User: How does a small helical binder grip a patch of loops crowded with aspartates and glutamates? The target is a pentapeptide repeat-containing protein from Synechococcus sp. PCC 7336, possibly just one domain of it.

Target sequence: MNVREFLNQYREGKRNFTGANLHAADLKGAKLAHIDLSSADLSDADLSRADLSNACLHRANLTDADLSGATMRGASLVDINLIGAELTGANLKEVDLSQSDLRCAKFEGANLEGASFANADLEGANLSKANLRNARFRGADLGGVDLTEADINGSDLTEDEIKEHPHLASHHWVTWAGDRNDETVSHSSANA

Starting binder, 63 residues: MERPLEYVRFKTEKVGDKEAYELYDKMAASEDREEKLRLFNELLERLFEVSKELRERRKERGQ

Folding the sequences together gives this model.
């Protein structure tokens, strides 16, 4: 789909763009609030600083997309593919990323307060300096994730998950092929 | 565990950046787990930087 045609249709009031082919589209700073891009191909797209508030991106493909500084408040991101996506500084407060593929995605400094990662795949993702207050990780794959300087207060990460993934907050990551116990994180706050 | 390494290998080949290739080779050769993870993160950062540059060039050509 042509980007100019896409933007014209949106301006005319069209909101249903399910399955649209927007591969490598230049959508930097685009105002796309309330759009339905479910199942769309947005791979390699530039969505940096875009407004995707209340958008539906259910099952969308955003592999290698640039979403740095974008806002997605109230968006539905269930089952989204964000493999290798750039989300530095994005506003993802309270979004639902359940069942998503987030491998190698860069969430550095993103606002993920209250977000859900239920059953998400976060292998190799960079969550350094992210706001993860009250975030939910039940069933998430955290292998190789970088949580350096992330704020995990109120999150549902258990001591067992911290032990099994010793690279959480305030620690640099070891290779994900080799787990180790991290005495500074899992036991410093504990029931000791 | 191996899937993030497959992604970065594929991405390194796709973008064709010499510095990314050198980081990948150092990471793959490293036997120290902490060094390997550090190089993985440096590689990802370089790949993101190159990808941003390629997108900017695409825009300058009117694509």

Model: It has to accommodate carboxylates, which are costly to bury without a partner, along with a few basic residues, glycines that leave backbone exposed, and scattered nonpolar side chains. The starting design faces this patch with helices 1 and 3. All structures and effects here are computed, and none has been confirmed by experiment.

User: In binder helix 1, Tyr7 hydrogen-bonds to the target's Asp64 and rests against its Ile83, Gly84 and Cys104. Leu37, in helix 3, has no steady target contact. Does Y7A with L37N improve predicted binding, or is it a liability?

Model: It's a severe liability in the prediction, and the starting design remains the parent sequence. The model cannot place this variant confidently, so there are no new contacts to describe. Losing tyrosine's ring and hydroxyl is a plausible cause, but a polar asparagine at 37 could also unsettle the binder, and the two effects aren't separated.

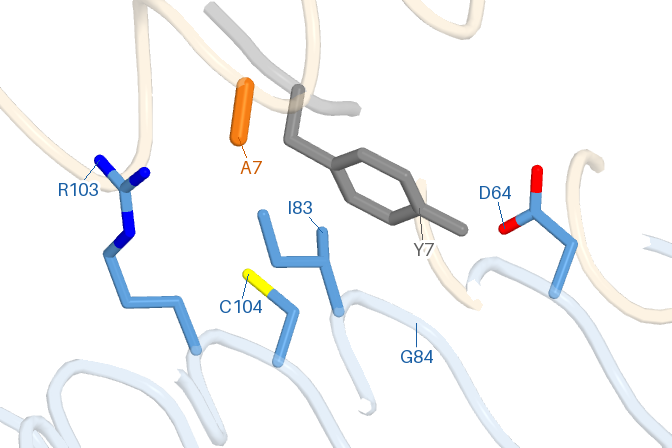
Y7A near target Asp64, Ile83, Gly84 and Cys104, with the old side chain gray, the new one orange and target residues blue. Each close-up shows one of several predicted models, with close polar atoms joined by dashes; the discussion ignores those that don't recur across predictions.

User: Leu44, in binder helix 3, sits against target Cys104. Is binding gained or reduced with L44M?

Model: Gained, by the prediction, so L44M enters the parent sequence. Met44 itself only grazes Cys104, but the binder's Phe40 now reaches that cysteine too. Unbranched, flexible methionine may let the nonpolar side chains around it settle more comfortably.

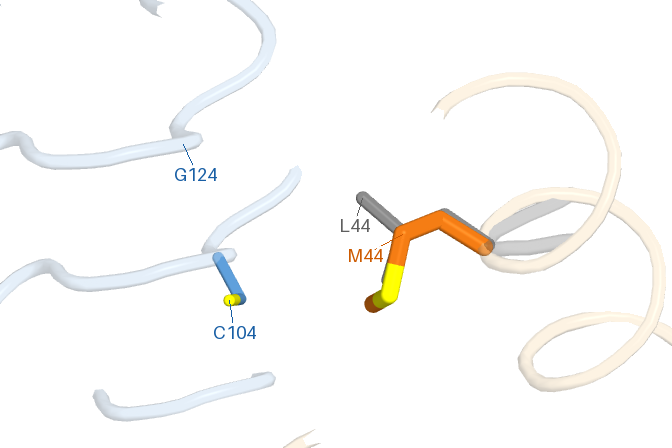
L44M with target Cys104 and Gly124.

User: Asn41, in the same helix, only brushes target Asp146. So if I introduce N41R, does binding go down?

Model: No, it's predicted to go up, and N41R is kept. Arg41 lies against Asp146 and hydrogen-bonds to the backbone of target Val145. The binder also repositions, bringing its Pro4 against target Arg103. A long, positive side chain probably suits this acidic edge of the site, which asparagine could hardly reach.

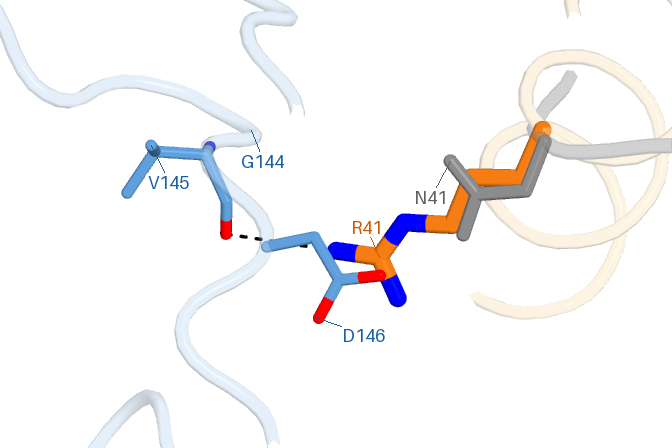
N41R with target Gly144, Val145 and Asp146.

User: Phe48, further along helix 3, covers target Gly84, Ala85, Glu86 and Lys106. Does F48S improve binding, or is it a liability?

Model: It's a major predicted liability, so Phe48 stays. Ser48 hydrogen-bonds to Glu86 but gives up the rest of that patch. The binder moves, its Met44 leaves target Cys104, and its Arg55 loses a hydrogen bond to the backbone of target Asp64. A small polar group seems a poor substitute for a broad nonpolar face lying across the loops.

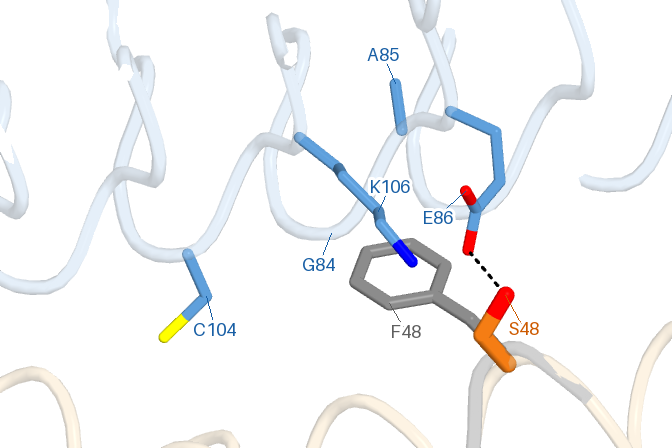
F48S with target Gly84, Ala85, Glu86, Cys104 and Lys106.

User: Take Phe48 again, on that same patch, together with the binder's Arg58, which forms a salt bridge with target Asp44. Is binding gained or reduced with F48Y and R58E?

Model: Reduced, in the model, and neither is adopted. Tyr48 still meets Glu86 and Lys106 and hydrogen-bonds to the backbone of target Cys104, but no longer covers Gly84 and Ala85. Glu58 finds no steady partner. The hydroxyl may draw the ring off its seat, while the charge reversal removes a salt bridge and adds an acid near an acidic surface. Either could account for the drop.

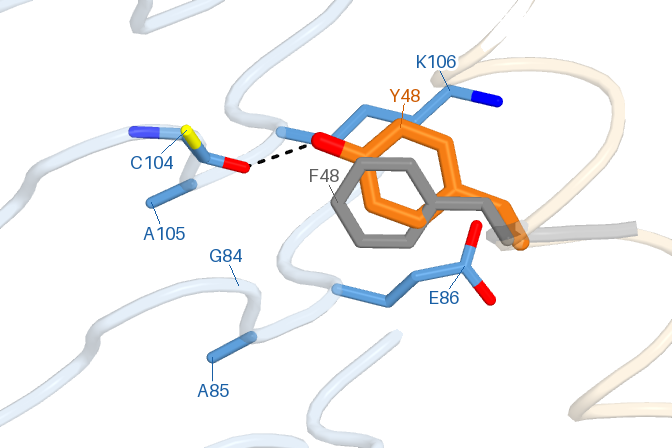
F48Y with target Gly84, Ala85, Glu86, Cys104 and Lys106.

User: The binder's Arg33, early in helix 3, makes no lasting contact with the target. If I introduce R33P, does binding go down?

Model: No, predicted binding holds steady, and the parent sequence is unchanged. Pro33 makes no lasting contact either. The binder adjusts its position, with its Arg3 gaining a salt bridge to target Asp121 and its Pro4 leaving target Arg103. Proline is often tolerated near the start of a helix, which may be why it costs nothing evident here.

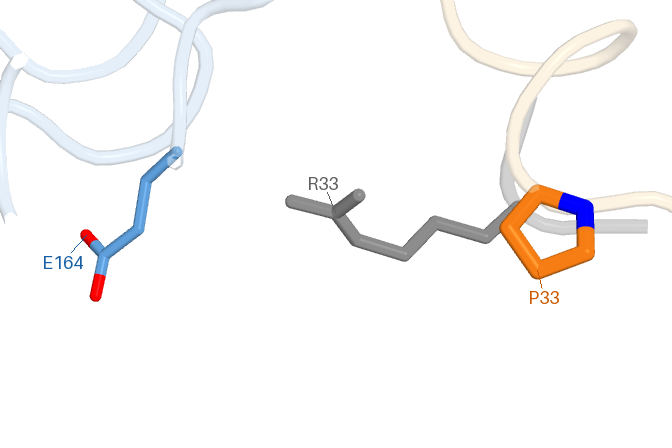
R33P with target Glu164.

User: In the current parent sequence, Met44 rests against target Cys104. Does M44W improve binding, or is it a liability?

Model: The prediction makes it a serious liability, so methionine stays. No reliable bound arrangement emerges. Since leucine and methionine both fit, the likely explanation is that the rigid, bulky indole needs more room than this position offers.

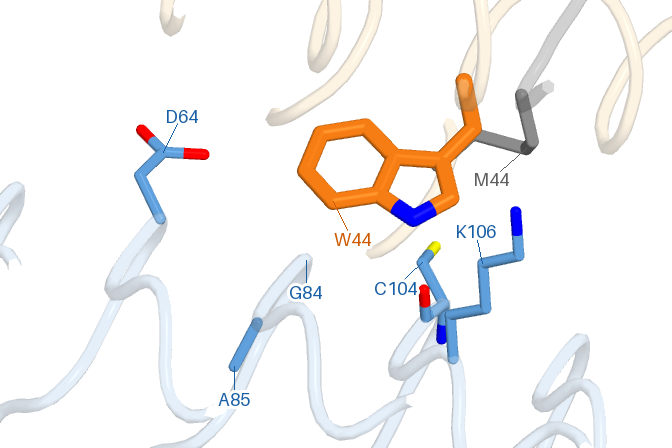
M44W with target Asp64, Gly84, Ala85, Cys104 and Lys106.

User: In binder helix 1, Pro4 touches target Arg103 and Glu123, while Leu5 has no steady target contact. Is binding gained or reduced with P4A and L5F?

Model: Gained, according to the model, and both join the parent sequence. Ala4 sits against Glu123 and hydrogen-bonds to it through its own backbone, while Phe5 stays off the target. The binder shifts, its Met1 settles onto target Gly124 and Gly144, and its Arg3 gains a salt bridge with target Asp121. Unlike proline, alanine has a backbone NH to donate, which could explain the gain, though a contribution from Phe5 can't be excluded.

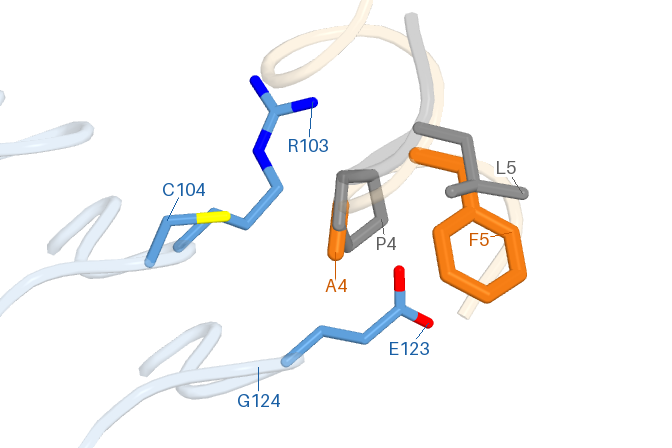
P4A and L5F with target Arg103, Cys104, Glu123 and Gly124.

User: The binder's Phe40 lies on target Cys104 and Gly124, and its Phe48 still spans target Gly84, Ala85, Glu86 and Lys106. So if I introduce F40Q and F48H, does binding go down?

Model: Yes, it's predicted to drop sharply, and both phenylalanines stay. Gln40 only skims Cys104 and Gly124. His48 keeps Lys106 and hydrogen-bonds to the Gly84 backbone, but loses Ala85 and Glu86. The binder's Arg41 also loses its bond to target Val145. Polar replacements probably give up too much nonpolar contact, though the blame can't be divided between them.

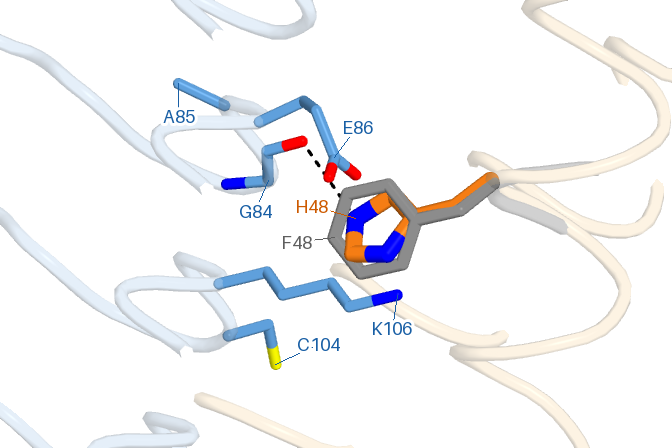
F48H with target Gly84, Ala85, Glu86, Cys104 and Lys106.

User: Arg3, in binder helix 1, forms salt bridges with target Asp121, Glu123 and Asp141, but lies against the like-charged Arg103. Its backbone bonds to Glu123, as does that of Ala4. Does R3F with A4K improve binding, or is it a liability?

Model: It's a predicted liability and isn't carried forward. Phe3 rests on target Ile83 and Arg103, and Lys4 on target Cys104 and Glu123. The binder moves, the salt bridges and both backbone bonds disappear, and its Met1 loses its hold on target Glu123, Gly124 and Gly144. The tip of helix 1 seems to be dislodged, but this variant alone can't say by which mutation.

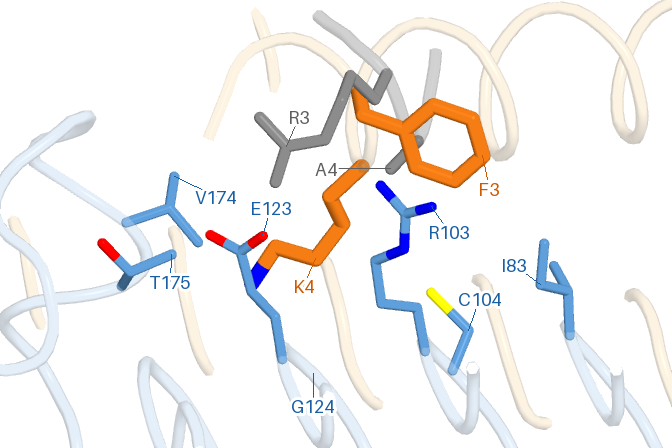
R3F and A4K with target Ile83, Arg103, Cys104, Glu123 and Gly124.

User: The binder's Ala4 sits against target Glu123 with that backbone bond, and its Glu6 has no steady target partner. Is binding gained or reduced with A4Q and E6A?

Model: Reduced, as modelled, so the parent sequence stands. Gln4 touches target Cys104 and Glu123 but lacks the backbone bond, and Ala6 stays clear of the target. The binder's Arg3 loses its own backbone bond to Glu123, and Met1 again leaves the target's glycines. The resemblance to the Lys4 variant suggests that a long side chain here crowds the helix tip, although E6A may contribute.

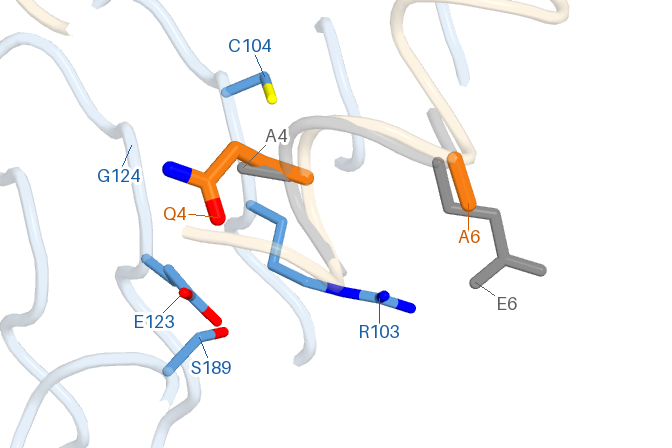
A4Q and E6A with target Arg103, Cys104, Glu123 and Gly124.

User: Back to Arg3, with its salt bridges and its awkward neighbor, target Arg103. If I introduce R3F alone, does binding go down?

Model: No, it holds steady in the prediction, and the parent sequence keeps Arg3. Phe3 lies against target Ile83, Arg103 and Trp176 and retains the backbone bond to Glu123. The binder's Glu2 gains a backbone bond to Glu123 too, while its Lys14 loses a salt bridge with target Asp64. New ring contacts and relief from charge repulsion may offset the lost salt bridges. This points to A4K, alone or in combination, as the problem in the earlier pair.

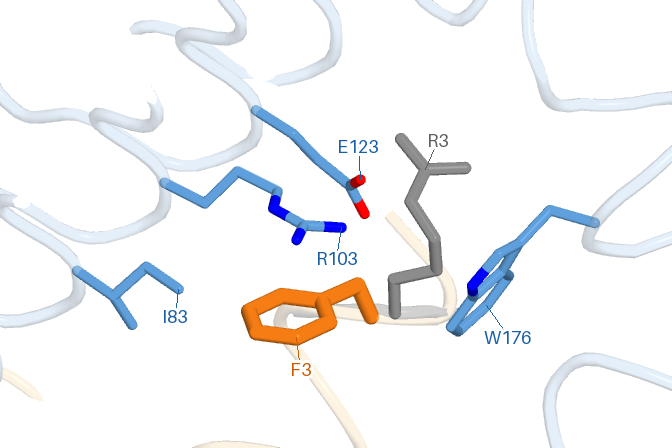
R3F with target Ile83, Arg103, Glu123 and Trp176, the old binder laid onto the new pose.

User: Arg41, in binder helix 3, now hydrogen-bonds to the backbone of target Gly144 and Val145 and lies against Asp146. Does R41K improve binding, or is it a liability?

Model: Neither; it's predicted to be neutral, and Arg41 is retained. Lys41 exchanges the backbone bonds for a salt bridge with Asp146. Reach and positive charge seem to matter more here than the particular bonds formed.

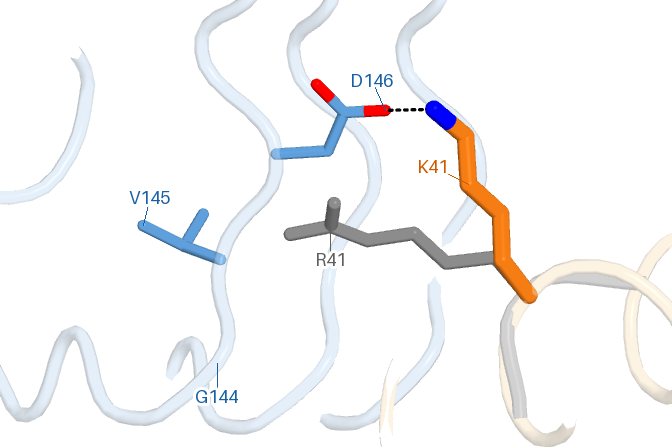
R41K with target Gly144, Val145 and Asp146.

User: Arg55, late in binder helix 3, forms a salt bridge with target Asp66 and hydrogen-bonds to the backbone of target Asp64. Is binding gained or reduced with R55Y?

Model: Reduced, by the prediction, so Arg55 stays. Tyr55 instead lies against target Asp46 and hydrogen-bonds to it, and the binder's Lys59 loses close contact with target Asp26 and Asp46. A neutral ring probably serves this row of aspartates less well than a positive charge, and it may also get in the way of Lys59.

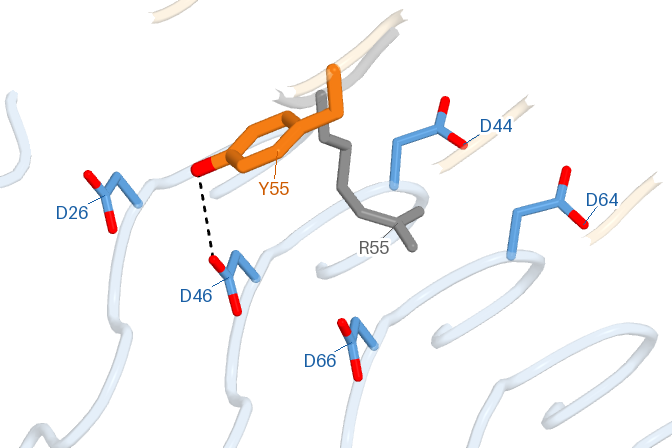
R55Y with target Asp26, Asp44, Asp46, Asp64 and Asp66.

User: Glu2, at the start of binder helix 1, has only a glancing contact with target Glu123. So if I introduce E2R, does binding go down?

Model: No, the model has it holding steady, and the mutation isn't kept. Arg2 is just as loosely engaged with Glu123. Reversing a charge probably does little when neither side chain comes close enough to pair up.

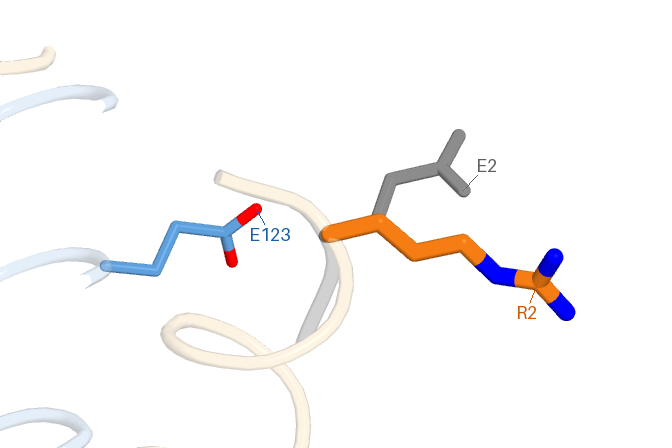
E2R with target Glu123.

User: Which design comes out best overall, and what does this target want from a binder?

Model: The best carries P4A, L5F, N41R and L44M. It is predicted to bind far better than the starting design, with a confidently modelled interface.

Final sequence: MERAFEYVRFKTEKVGDKEAYELYDKMAASEDREEKLRLFRELMERLFEVSKELRERRKERGQ

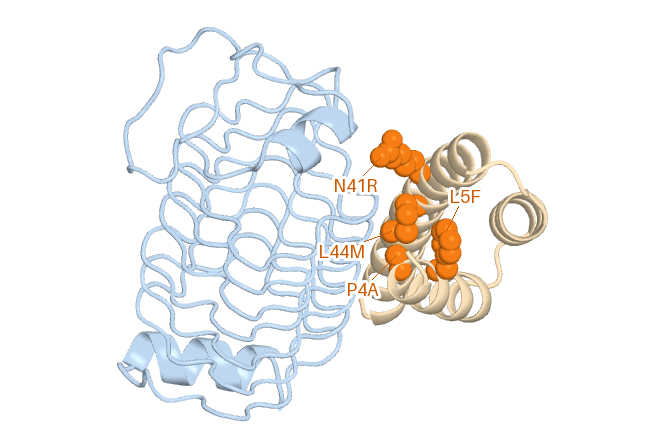
The whole final complex, with the target pale blue, the binder pale orange and side chains that differ from the start as orange spheres.

The predictions favor a nonpolar center: phenylalanine at binder position 48 over target Gly84 and Ala85, and flexible methionine at 44 beside target Cys104. Tyr7 and Phe40 complete that center, though each is changed only alongside another mutation.

Around it, they favor long, positive side chains that reach the target's acids, with arginine or lysine at 41 near Asp146 and arginine at 55 near Asp66. The binder's Lys11, Lys14 and Lys59 also pair with aspartates, but their importance is untested. At the tip of helix 1, the paired mutations point to a small residue at 4 with a backbone NH free for target Glu123, while position 3 accepts arginine or phenylalanine, and 2 and 33 tolerate the changes tried.

The modelled results argue against tryptophan at 44, tyrosine at 55, polar replacements at 48 and, less certainly, long side chains at 4. On this surface, a new hydrogen bond is not expected to make up for lost nonpolar contact at the center.